# Substitutions in an antibody Fv against a CoA-binding domain protein

The target is a CoA-binding domain-containing protein from Bacteroidota.

Target sequence: MTITKANIDIFLTHKNIAVIGASARTKKFGNEVIKELVKKGYAVYPIHLTAETLEGVKCYHSIGELPAEVQSIHISTNNKKANDIIVAAKQKGMTQIWVQQRSENEKTYDLANGVNMITNQCFLMHLGPVKGGHKFHRSIKSFFGKLPK

Starting Fv, numbered sequentially along its heavy (H:) and light (L:) chains: VH: EVQLQESGPSLVKPSQTLSLTCSVTGDSITSGGWSWIRKFPGNKLEYMGYISTRGITYYHPSLKSRISITRDTSKNQHYLQLSSVTTEDTATYYCANFHGTYWGEGTLVTVSA VL: DIVLTQSPATLSVTPGDSVSLSCRASQSVFAALHWYQQKSHESPRLLIKYASTLVSGIPSRFSGSGSGTDFTLSINSVETEDFGMYFCQQELIAIYTFGGGTKLEIK

The predicted pose of the binder on its target:
């Protein structure tokens, strides 16, 4: 499956976005995703089984509880959980699915039909403008042709 | 049972602002997103825009300079304002939940001098 | 802008016939395509969401198929209550667009 810049741009136009994989106890990649999306003016819908808020944003406790306009989800759980989350998101009707790089496995690609699935990409490198370390990674990837065009 | 009802003027003069109210019963407007759609003479539907659960608005590009969708959660209502109307804005206006499983009855608004 | 082209514009049939209505998108919308019915003097009604998922309460004679750019709404054995307008709508890029519609009418 080839990820294009157009696929990424389509994903980023969806300003109502669920985030799953953030933690109430420790700062994980998903926590930074929530913070950066809020700064960029997105409506963020964190999903956590028990936490009432994450990064100051009120949580939902399952994909099934999400409002219908939430068509987009960022997944940064471990790869065993990610595929079950993709199935639940598709059953809910979500068409925009970002599986954070290193959250996917071989079976993840079998779940892509009918949806705009972004894999093997760092979300924060595309959410520009980028900050220090993330800008550096984007520059390196672009230089070696790894960012989609 | 969820019910939606549009209210507002049926006649608006050119250059004025069209203001419509959608009153929702049977559910809280904070439980989901809400849309405005209009149907022109000749059966053409136009998705005008929506307001999301968390208050983010999305507007049709051709309307972006003239449209405002807002809500009042204490009254369980959401609103459409369309400024600088012309006769081309004559249409039946509908409010709906996001995926359109619940629709208002629609209200015909005529723009005429 | 994503343009949705519906064909035919009008389809005249006798109750009991089976029919297919076409919607073509100017670019891939994946499965982000919905079908609505609107009868005279009524509000639109969602029939099919995400190309092929039948909405609860909609009769099983309705079905949807397709992905990408080509989509079909099928009605198996049309009933008299099915006459009216049918619209497709894309939900890939906000703001969403509707097709021009197909009128299903009695022959």
């Amino acid at each position: 499956m080839t990820i294009t810049k157009a696929n990424i741009d389509i994903f980023l136009t969806h300003k109502n976005i669920a985030v799953i994989g953030a933690s109430a106890r420790t700062k994980k990649f998903g926590n930074e995703v929530i913070k950066e999306l809020v700064k960029k003016g997105y409506a963020v819908y964190p999903i956590h089984l028990t936490a009432e808020t994450l990064e100051g944003v009120k949580c939902y406790h399952s994909i099934g509880e999400l409002p219908a306009e939430v068509q987009s989800i960022h997944i940064s759980t471990n790869n065993k959980k990610a595929n079950d989350i993709i199935v639940a998101a598709k059953q809910k009707g979500m068409t925009q699915i970002w599986v954070q790089q290193r959250s996917e496995n071989e079976k993840t690609y079998d779940l892509a039909n009918g949806v705009n699935m972004i894999t093997n990409q760092c979300f924060l490198m595309h959410l520009g403008p980028v900050k220090g370390g993330h800008k550096f990674h984007r520059s390196i990837k672009s230089f070696f042709g790894k960012l989609p065009k | 049972e969820v019910q939606l009802q549009e209210s507002g003027p049926s006649l608006v003069k050119p250059s004025q602002t069209l203001s419509l109210t959608c009153s929702v019963t049977g559910d809280s407007i904070t439980s989901g997103g809400w849309s405005w759609i209009r149907k022109f003479p000749g059966n053409k539907l136009e998705y005008m825009g929506y307001i999301s659960t968390r208050g983010i608005t999305y507007y049709h590009p051709s309307l972006k300079s003239r449209i405002s969708i807002t809500r009042d959660t204490s009254k369980n209502q959401h609103y459409l304002q369309l400024s600088s109307v012309t006769t081309e804005d004559t249409a039946t206006y509908y409010c709906a939940n996001f995926h359109g499983t619940y629709w208002g009855e629609g209200t015909l608004v005529t723009v005429s001098a | 802008d994503i343009v949705l082209t519906q064909s035919p514009a009008t389809l005249s049939v006798t109750p009991g016939d089976s029919v297919s209505l076409s919607c073509r998108a100017s670019q891939s919308v994946f499965a982000a395509l919905h079908w609505y019915q609107q009868k005279s003097h009524e509000s639109p009604r969602l029939l099919i969401k995400y190309a092929s998922t039948l909405v609860s309460g909609i009769p099983s004679r309705f079905s949807g198929s397709g992905s990408g750019t080509d989509f079909t709404l099928s009605i198996n054995s049309v009933e008299t209550e099915d006459f009216g307008m049918y619209f497709c709508q894309q939900e890939l890029i906000a703001i969403y667009t509707f097709g021009g519609g197909t009128k299903l009418e009695i022959k």

All structures and binding outcomes here are predictions, with no experiments behind them.

## 1. L:I93L

The L:I93L variant is predicted to bind about as well as the parent sequence, here the starting Fv. In CDR-L3, L:Ile93 has no stable contact, whereas leucine reaches Ile10 on a target helix (unprefixed residues are the target's). Meanwhile H:Ser52 loses its hydrogen bond to Asn16, possibly offsetting the new hydrophobic contact. The substitution is not kept.

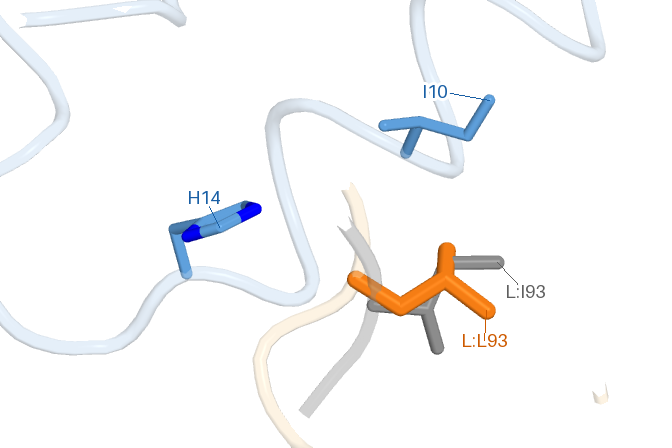
L:I93L near Ile10 and His14, with the old side chain gray, the new one orange and target residues blue. These views use one predicted model apiece and draw its polar contacts as dashes; some don't hold up in repeat predictions, and the text doesn't count them.

## 2. L:E91I

Where L:E91I is made, predicted affinity is preserved. L:Glu91 in CDR-L3 only grazes His14 and Gln71. Isoleucine hydrogen-bonds to Gln71 through its backbone, and H:Arg54 gains contact with Lys58, but neither brings a net benefit. The parent sequence stays.

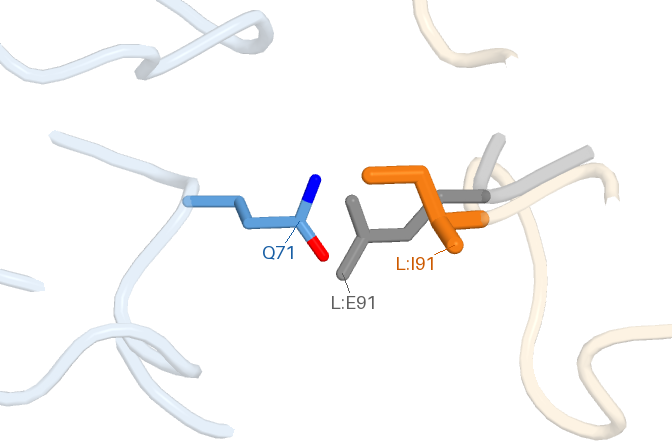
L:E91I beside Gln71.

## 3. H:S52N+H:I56V+L:F30L+L:Y50T

The predicted effect of H:S52N+H:I56V+L:F30L+L:Y50T on binding is severely detrimental. In the parent's CDR-H2, H:Ser52 bonds to Asn16 and H:Ile56 covers Ala43. L:Phe30 in CDR-L1 lies against Val115 and Asn116, and L:Tyr50 in CDR-L2 against Gln71, Gly93 and Thr95. Shrinking the last three may remove too much surface, but the candidate cannot be placed reliably and is dropped.

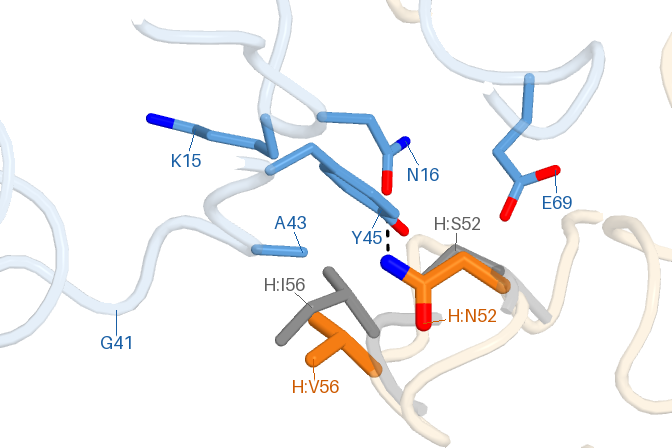
H:S52N and H:I56V among Asn16, Ala43, Tyr45 and Glu69.

## 4. H:G33L

H:G33L is likely to be highly detrimental to binding relative to the parent sequence, and is discarded. The backbone of H:Gly33 in CDR-H1 hydrogen-bonds to Glu69 in a target loop. With leucine, no dependable complex emerges, suggesting that this close approach leaves little room for a side chain.

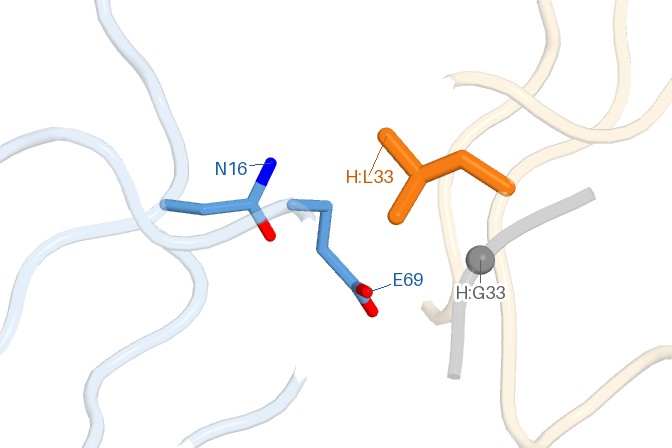
H:G33L near Asn16 and Glu69.

## 5. H:T53I

Compared with the parent sequence, the H:T53I variant is predicted to bind far worse. H:Thr53 in CDR-H2 rests on Pro67 and bonds to Glu69 through both backbone and side chain. Isoleucine is larger and has no hydroxyl to offer the carboxylate, which may explain why the binding mode becomes uncertain. Threonine stays.

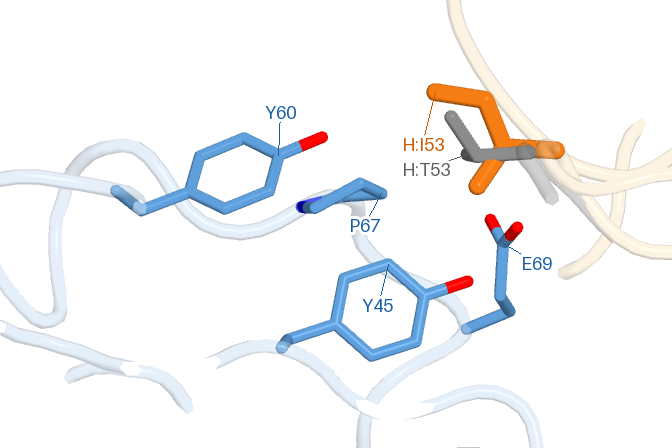
H:T53I beside Tyr45, Pro67 and Glu69.

## 6. H:S52E+H:Y58G+H:F98Q+L:L92V

According to the prediction, H:S52E+H:Y58G+H:F98Q+L:L92V makes the binder much worse at holding the target. The candidate puts an acid near Glu69, removes the H:Tyr58 ring from Lys15 and the CDR-H3 ring of H:Phe98 from Ala68 and Glu69, and shortens L:Leu92 beside Ile10. Any of these could contribute. It docks unconvincingly and is set aside.

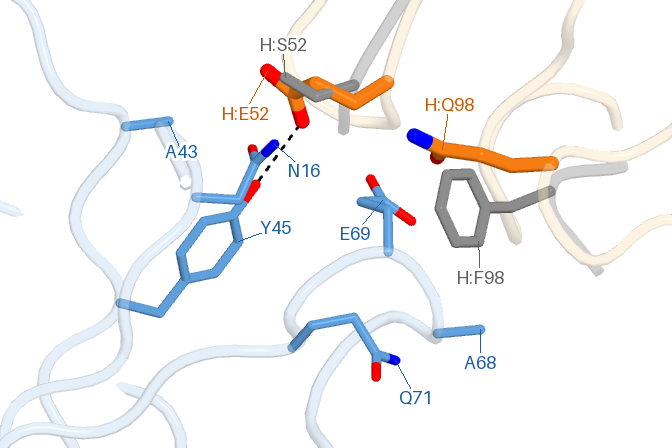
H:S52E and H:F98Q around Asn16, Ala68 and Glu69.

## 7. H:Y50W+H:S52Y+H:T53S+L:Y50K

The H:Y50W+H:S52Y+H:T53S+L:Y50K variant is predicted to bind far worse, and is not kept. H:Tyr50 and H:Ser52 both bond to Asn16 and press against Glu69, so larger rings may crowd that spot. With no trustworthy model of the complex, their effects cannot be separated from those of the other two substitutions.

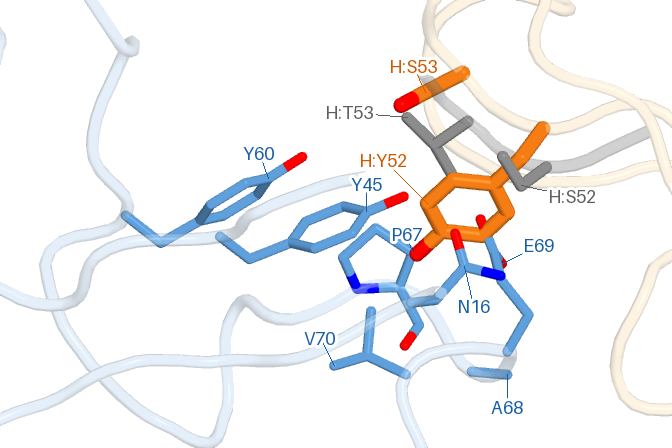
H:S52Y and H:T53S, overlaid on the parent's pose, near Asn16, Pro67 and Glu69.

## 8. L:Y50R

Where L:Y50R is made, modelled affinity holds roughly steady. L:Tyr50 hydrogen-bonds to Gln71 and the Gly93 backbone and also covers Thr95, while arginine merely rests against Gly93. The tyrosine's bonds therefore seem dispensable, though nothing is gained and the parent sequence stands.

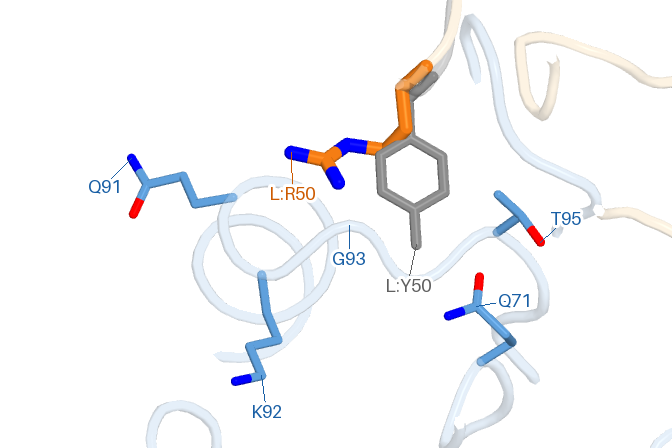
L:Y50R near Gln71, Gly93 and Thr95.

## 9. H:T53S+H:H99R+L:E91Q+L:I93L

The predicted effect of H:T53S+H:H99R+L:E91Q+L:I93L on binding is favorable, and this candidate becomes the parent sequence. H:Ser53 retains threonine's contacts and adds a hydrogen bond to Tyr45. H:Arg99 in CDR-H3 keeps histidine's contact with Ala68, despite bringing positive charge near Lys92. L:Gln91 remains peripheral, and L:Leu93 meets Ile10.

Elsewhere, L:Phe30 reaches Gly114 and the L:Leu92 backbone bonds to Gln96. No single substitution can claim the gain, and L:I93L alone was neutral.

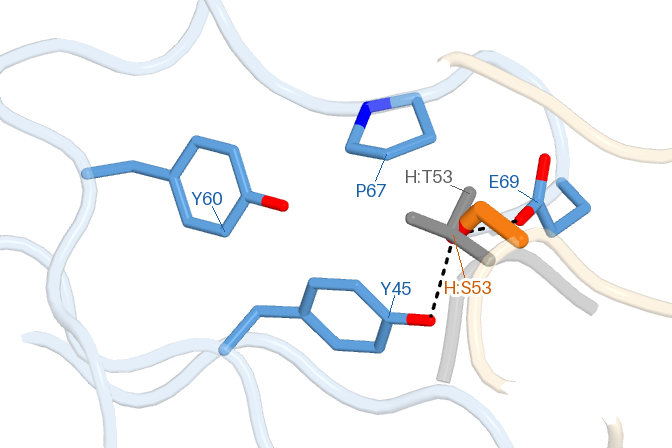
H:T53S beside Tyr45, Pro67 and Glu69.

## 10. H:G33S+H:S53H+H:F98W+L:A32Y

Relative to the new parent, H:G33S+H:S53H+H:F98W+L:A32Y is expected to be very harmful to binding. Every side chain grows, three of them around Glu69 and the fourth against Thr95. Crowding is a plausible cause, although no reliable complex is available to show it. The candidate is dropped.

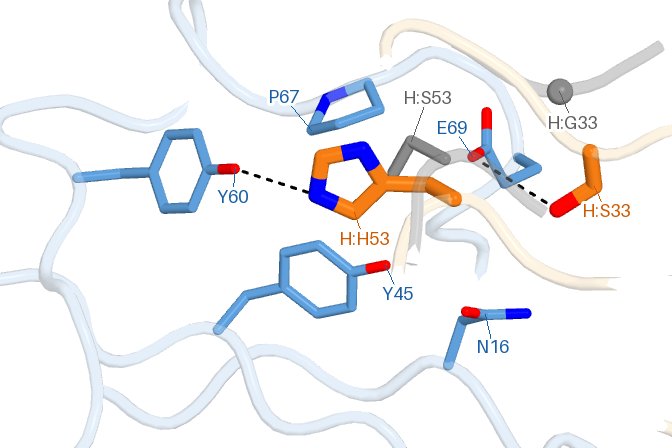
H:S53H and H:G33S around Tyr45, Pro67 and Glu69.

## 11. H:Y58E+L:Y50W+L:Q91R+L:A94Y

Set against the parent sequence, H:Y58E+L:Y50W+L:Q91R+L:A94Y is judged weaker in predicted binding and is not kept. H:Glu58 still touches Lys15 but lacks tyrosine's hydrogen bonds to the Lys15 backbone and Asn16. L:Trp50 spreads across Gln71, Gly93 and Thr95, and the L:Arg91 backbone bonds to Gln71. L:Tyr94 finds no lasting partner, and L:Leu92 loses its bond to Gln96. The lost bonds may outweigh the added contacts.

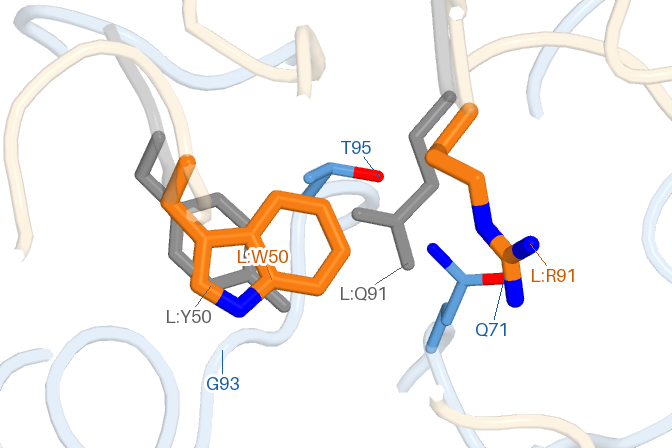
L:Y50W and L:Q91R near Gln71, Gly93 and Thr95.

## 12. L:A94P

According to the prediction, L:A94P leaves the binder no better or worse at holding the target. L:Ala94 in CDR-L3 only brushes Thr13 and His14. Proline settles against Thr13, and H:Ile56 gains contact with Lys15, but the bond from L:Leu92 to Gln96 disappears. The changes seem to cancel, and alanine stays.

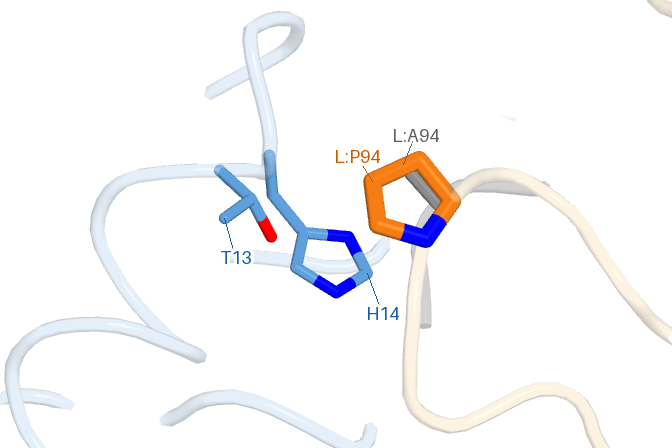
L:A94P beside Thr13 and His14.

## 13. H:G33D

The H:G33D variant is predicted to bind far worse, with no credible placement on the target. Aspartate adds bulk and negative charge where glycine's backbone meets Glu69. Repulsion may contribute, but uncharged leucine fares badly too, so lack of space is the simpler inference. Glycine is retained.

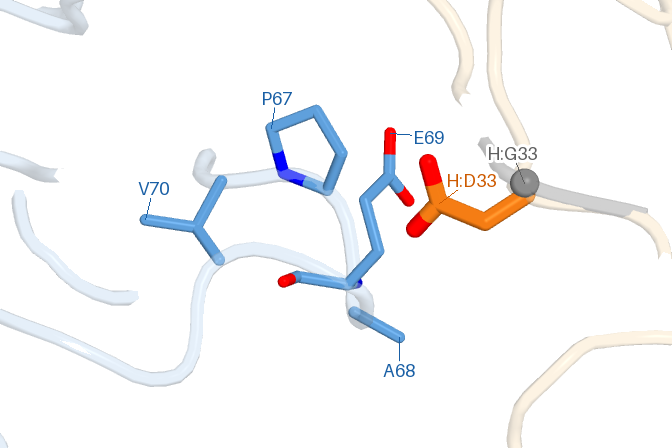
H:G33D, overlaid on the parent's pose, near Pro67, Ala68 and Glu69.

## 14. H:F98N

Where H:F98N is made, predicted affinity falls sharply and the binding mode becomes unclear. In the parent sequence, H:Phe98 spans Ala68, Glu69 and Gln71. Small, polar asparagine probably cannot replace that broad face, so phenylalanine stays.

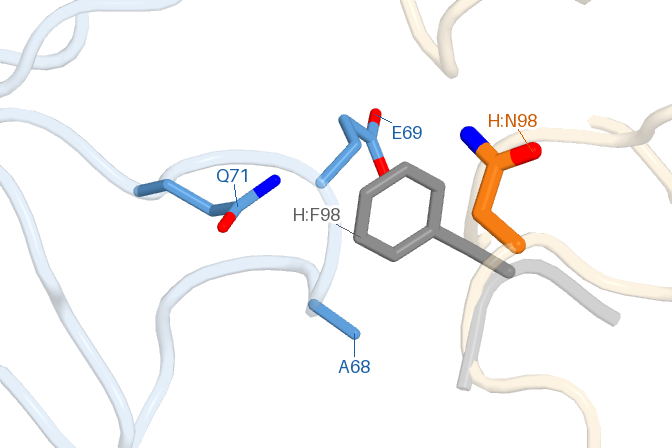
H:F98N beside Ala68, Glu69 and Gln71.

## 15. L:A32L

The computed effect of L:A32L on binding is favorable, and it joins the parent sequence. L:Ala32 in CDR-L1 touches only Thr95, while leucine extends to Val115 as well, apparently filling spare room with nonpolar surface. L:Gln91 also closes on Thr95, although H:Arg54 loses a hydrogen bond to the Lys58 backbone.

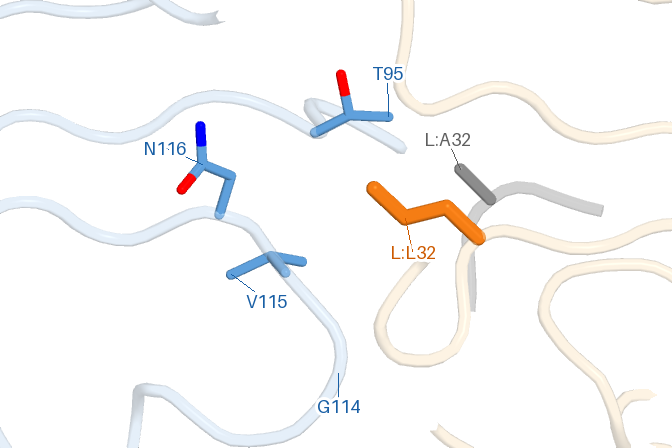
L:A32L among Thr95, Gly114, Val115 and Asn116.

## 16. L:A94P

On this updated parent, L:A94P is likely to be neutral for binding. Proline now rests against both Thr13 and His14, closer than alanine, but L:Leu32 loses Val115. Again a local gain comes with a loss elsewhere, and the substitution is left out.

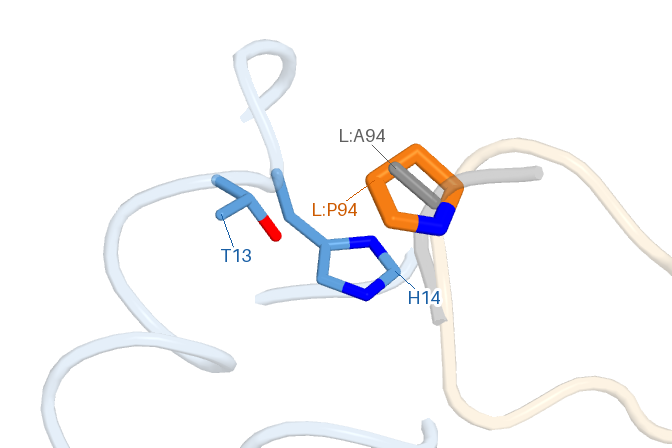
L:A94P near Thr13 and His14.

## 17. L:Q91I

Compared with the parent sequence, the L:Q91I variant is predicted to bind better, and it is carried forward. L:Gln91 bonds to Gln71 and lies against Thr95, whereas isoleucine only skims Thr95, so the contacts do not explain the gain. Isoleucine was neutral in place of the original glutamate, which suggests that its value depends on the surrounding sequence.

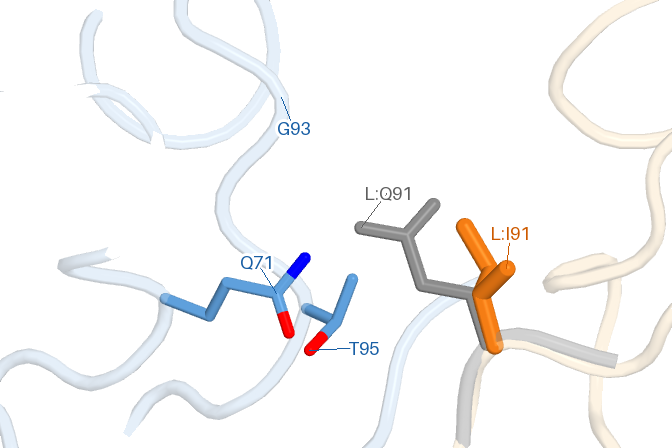
L:Q91I near Gln71, Gly93 and Thr95.

## What this target wants from a binder

The best design carries H:T53S+H:H99R+L:A32L+L:E91I+L:I93L. It has a confidently modelled interface and is predicted to bind far better than the starting Fv.

Final sequence: VH: EVQLQESGPSLVKPSQTLSLTCSVTGDSITSGGWSWIRKFPGNKLEYMGYISSRGITYYHPSLKSRISITRDTSKNQHYLQLSSVTTEDTATYYCANFRGTYWGEGTLVTVSA VL: DIVLTQSPATLSVTPGDSVSLSCRASQSVFALLHWYQQKSHESPRLLIKYASTLVSGIPSRFSGSGSGTDFTLSINSVETEDFGMYFCQQILLAIYTFGGGTKLEIK

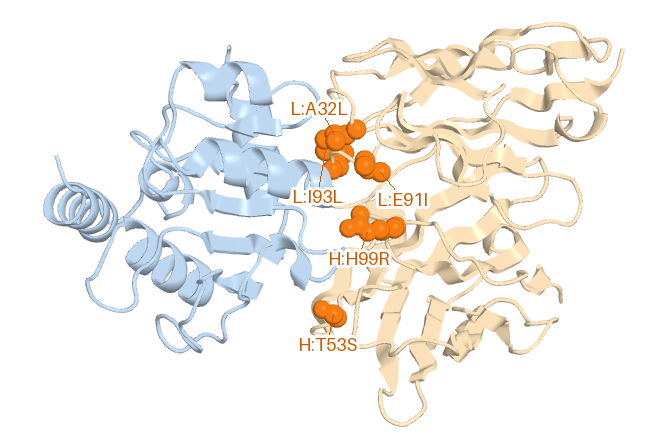
The final complex, with the target pale blue, the binder pale orange and side chains that differ from the start as orange spheres.

On the heavy chain, the predictions favor a close fit around Glu69: glycine at H:33, a small hydroxyl side chain at H:53 and phenylalanine at H:98. H:Tyr50 and H:Ser52 flank this site, and H:Tyr58 bonds to the Lys15 backbone. These three were changed only in combinations, so the case for keeping them is weaker.

On the light chain, the predictions favor nonpolar side chains: leucine at L:32 against Thr95 and Val115, and isoleucine at L:91 in this background. L:Phe30 covers Gly114 through Asn116, while L:Leu92 and L:Leu93 meet Ile10. Arginine at L:50 and proline at L:94 are tolerated without benefit.

The models argue against adding bulk or negative charge beside Glu69, removing the hydroxyl at H:53, or trading the ring at H:98 for a small polar group. They also show that a new contact need not improve predicted binding, especially when another is lost elsewhere.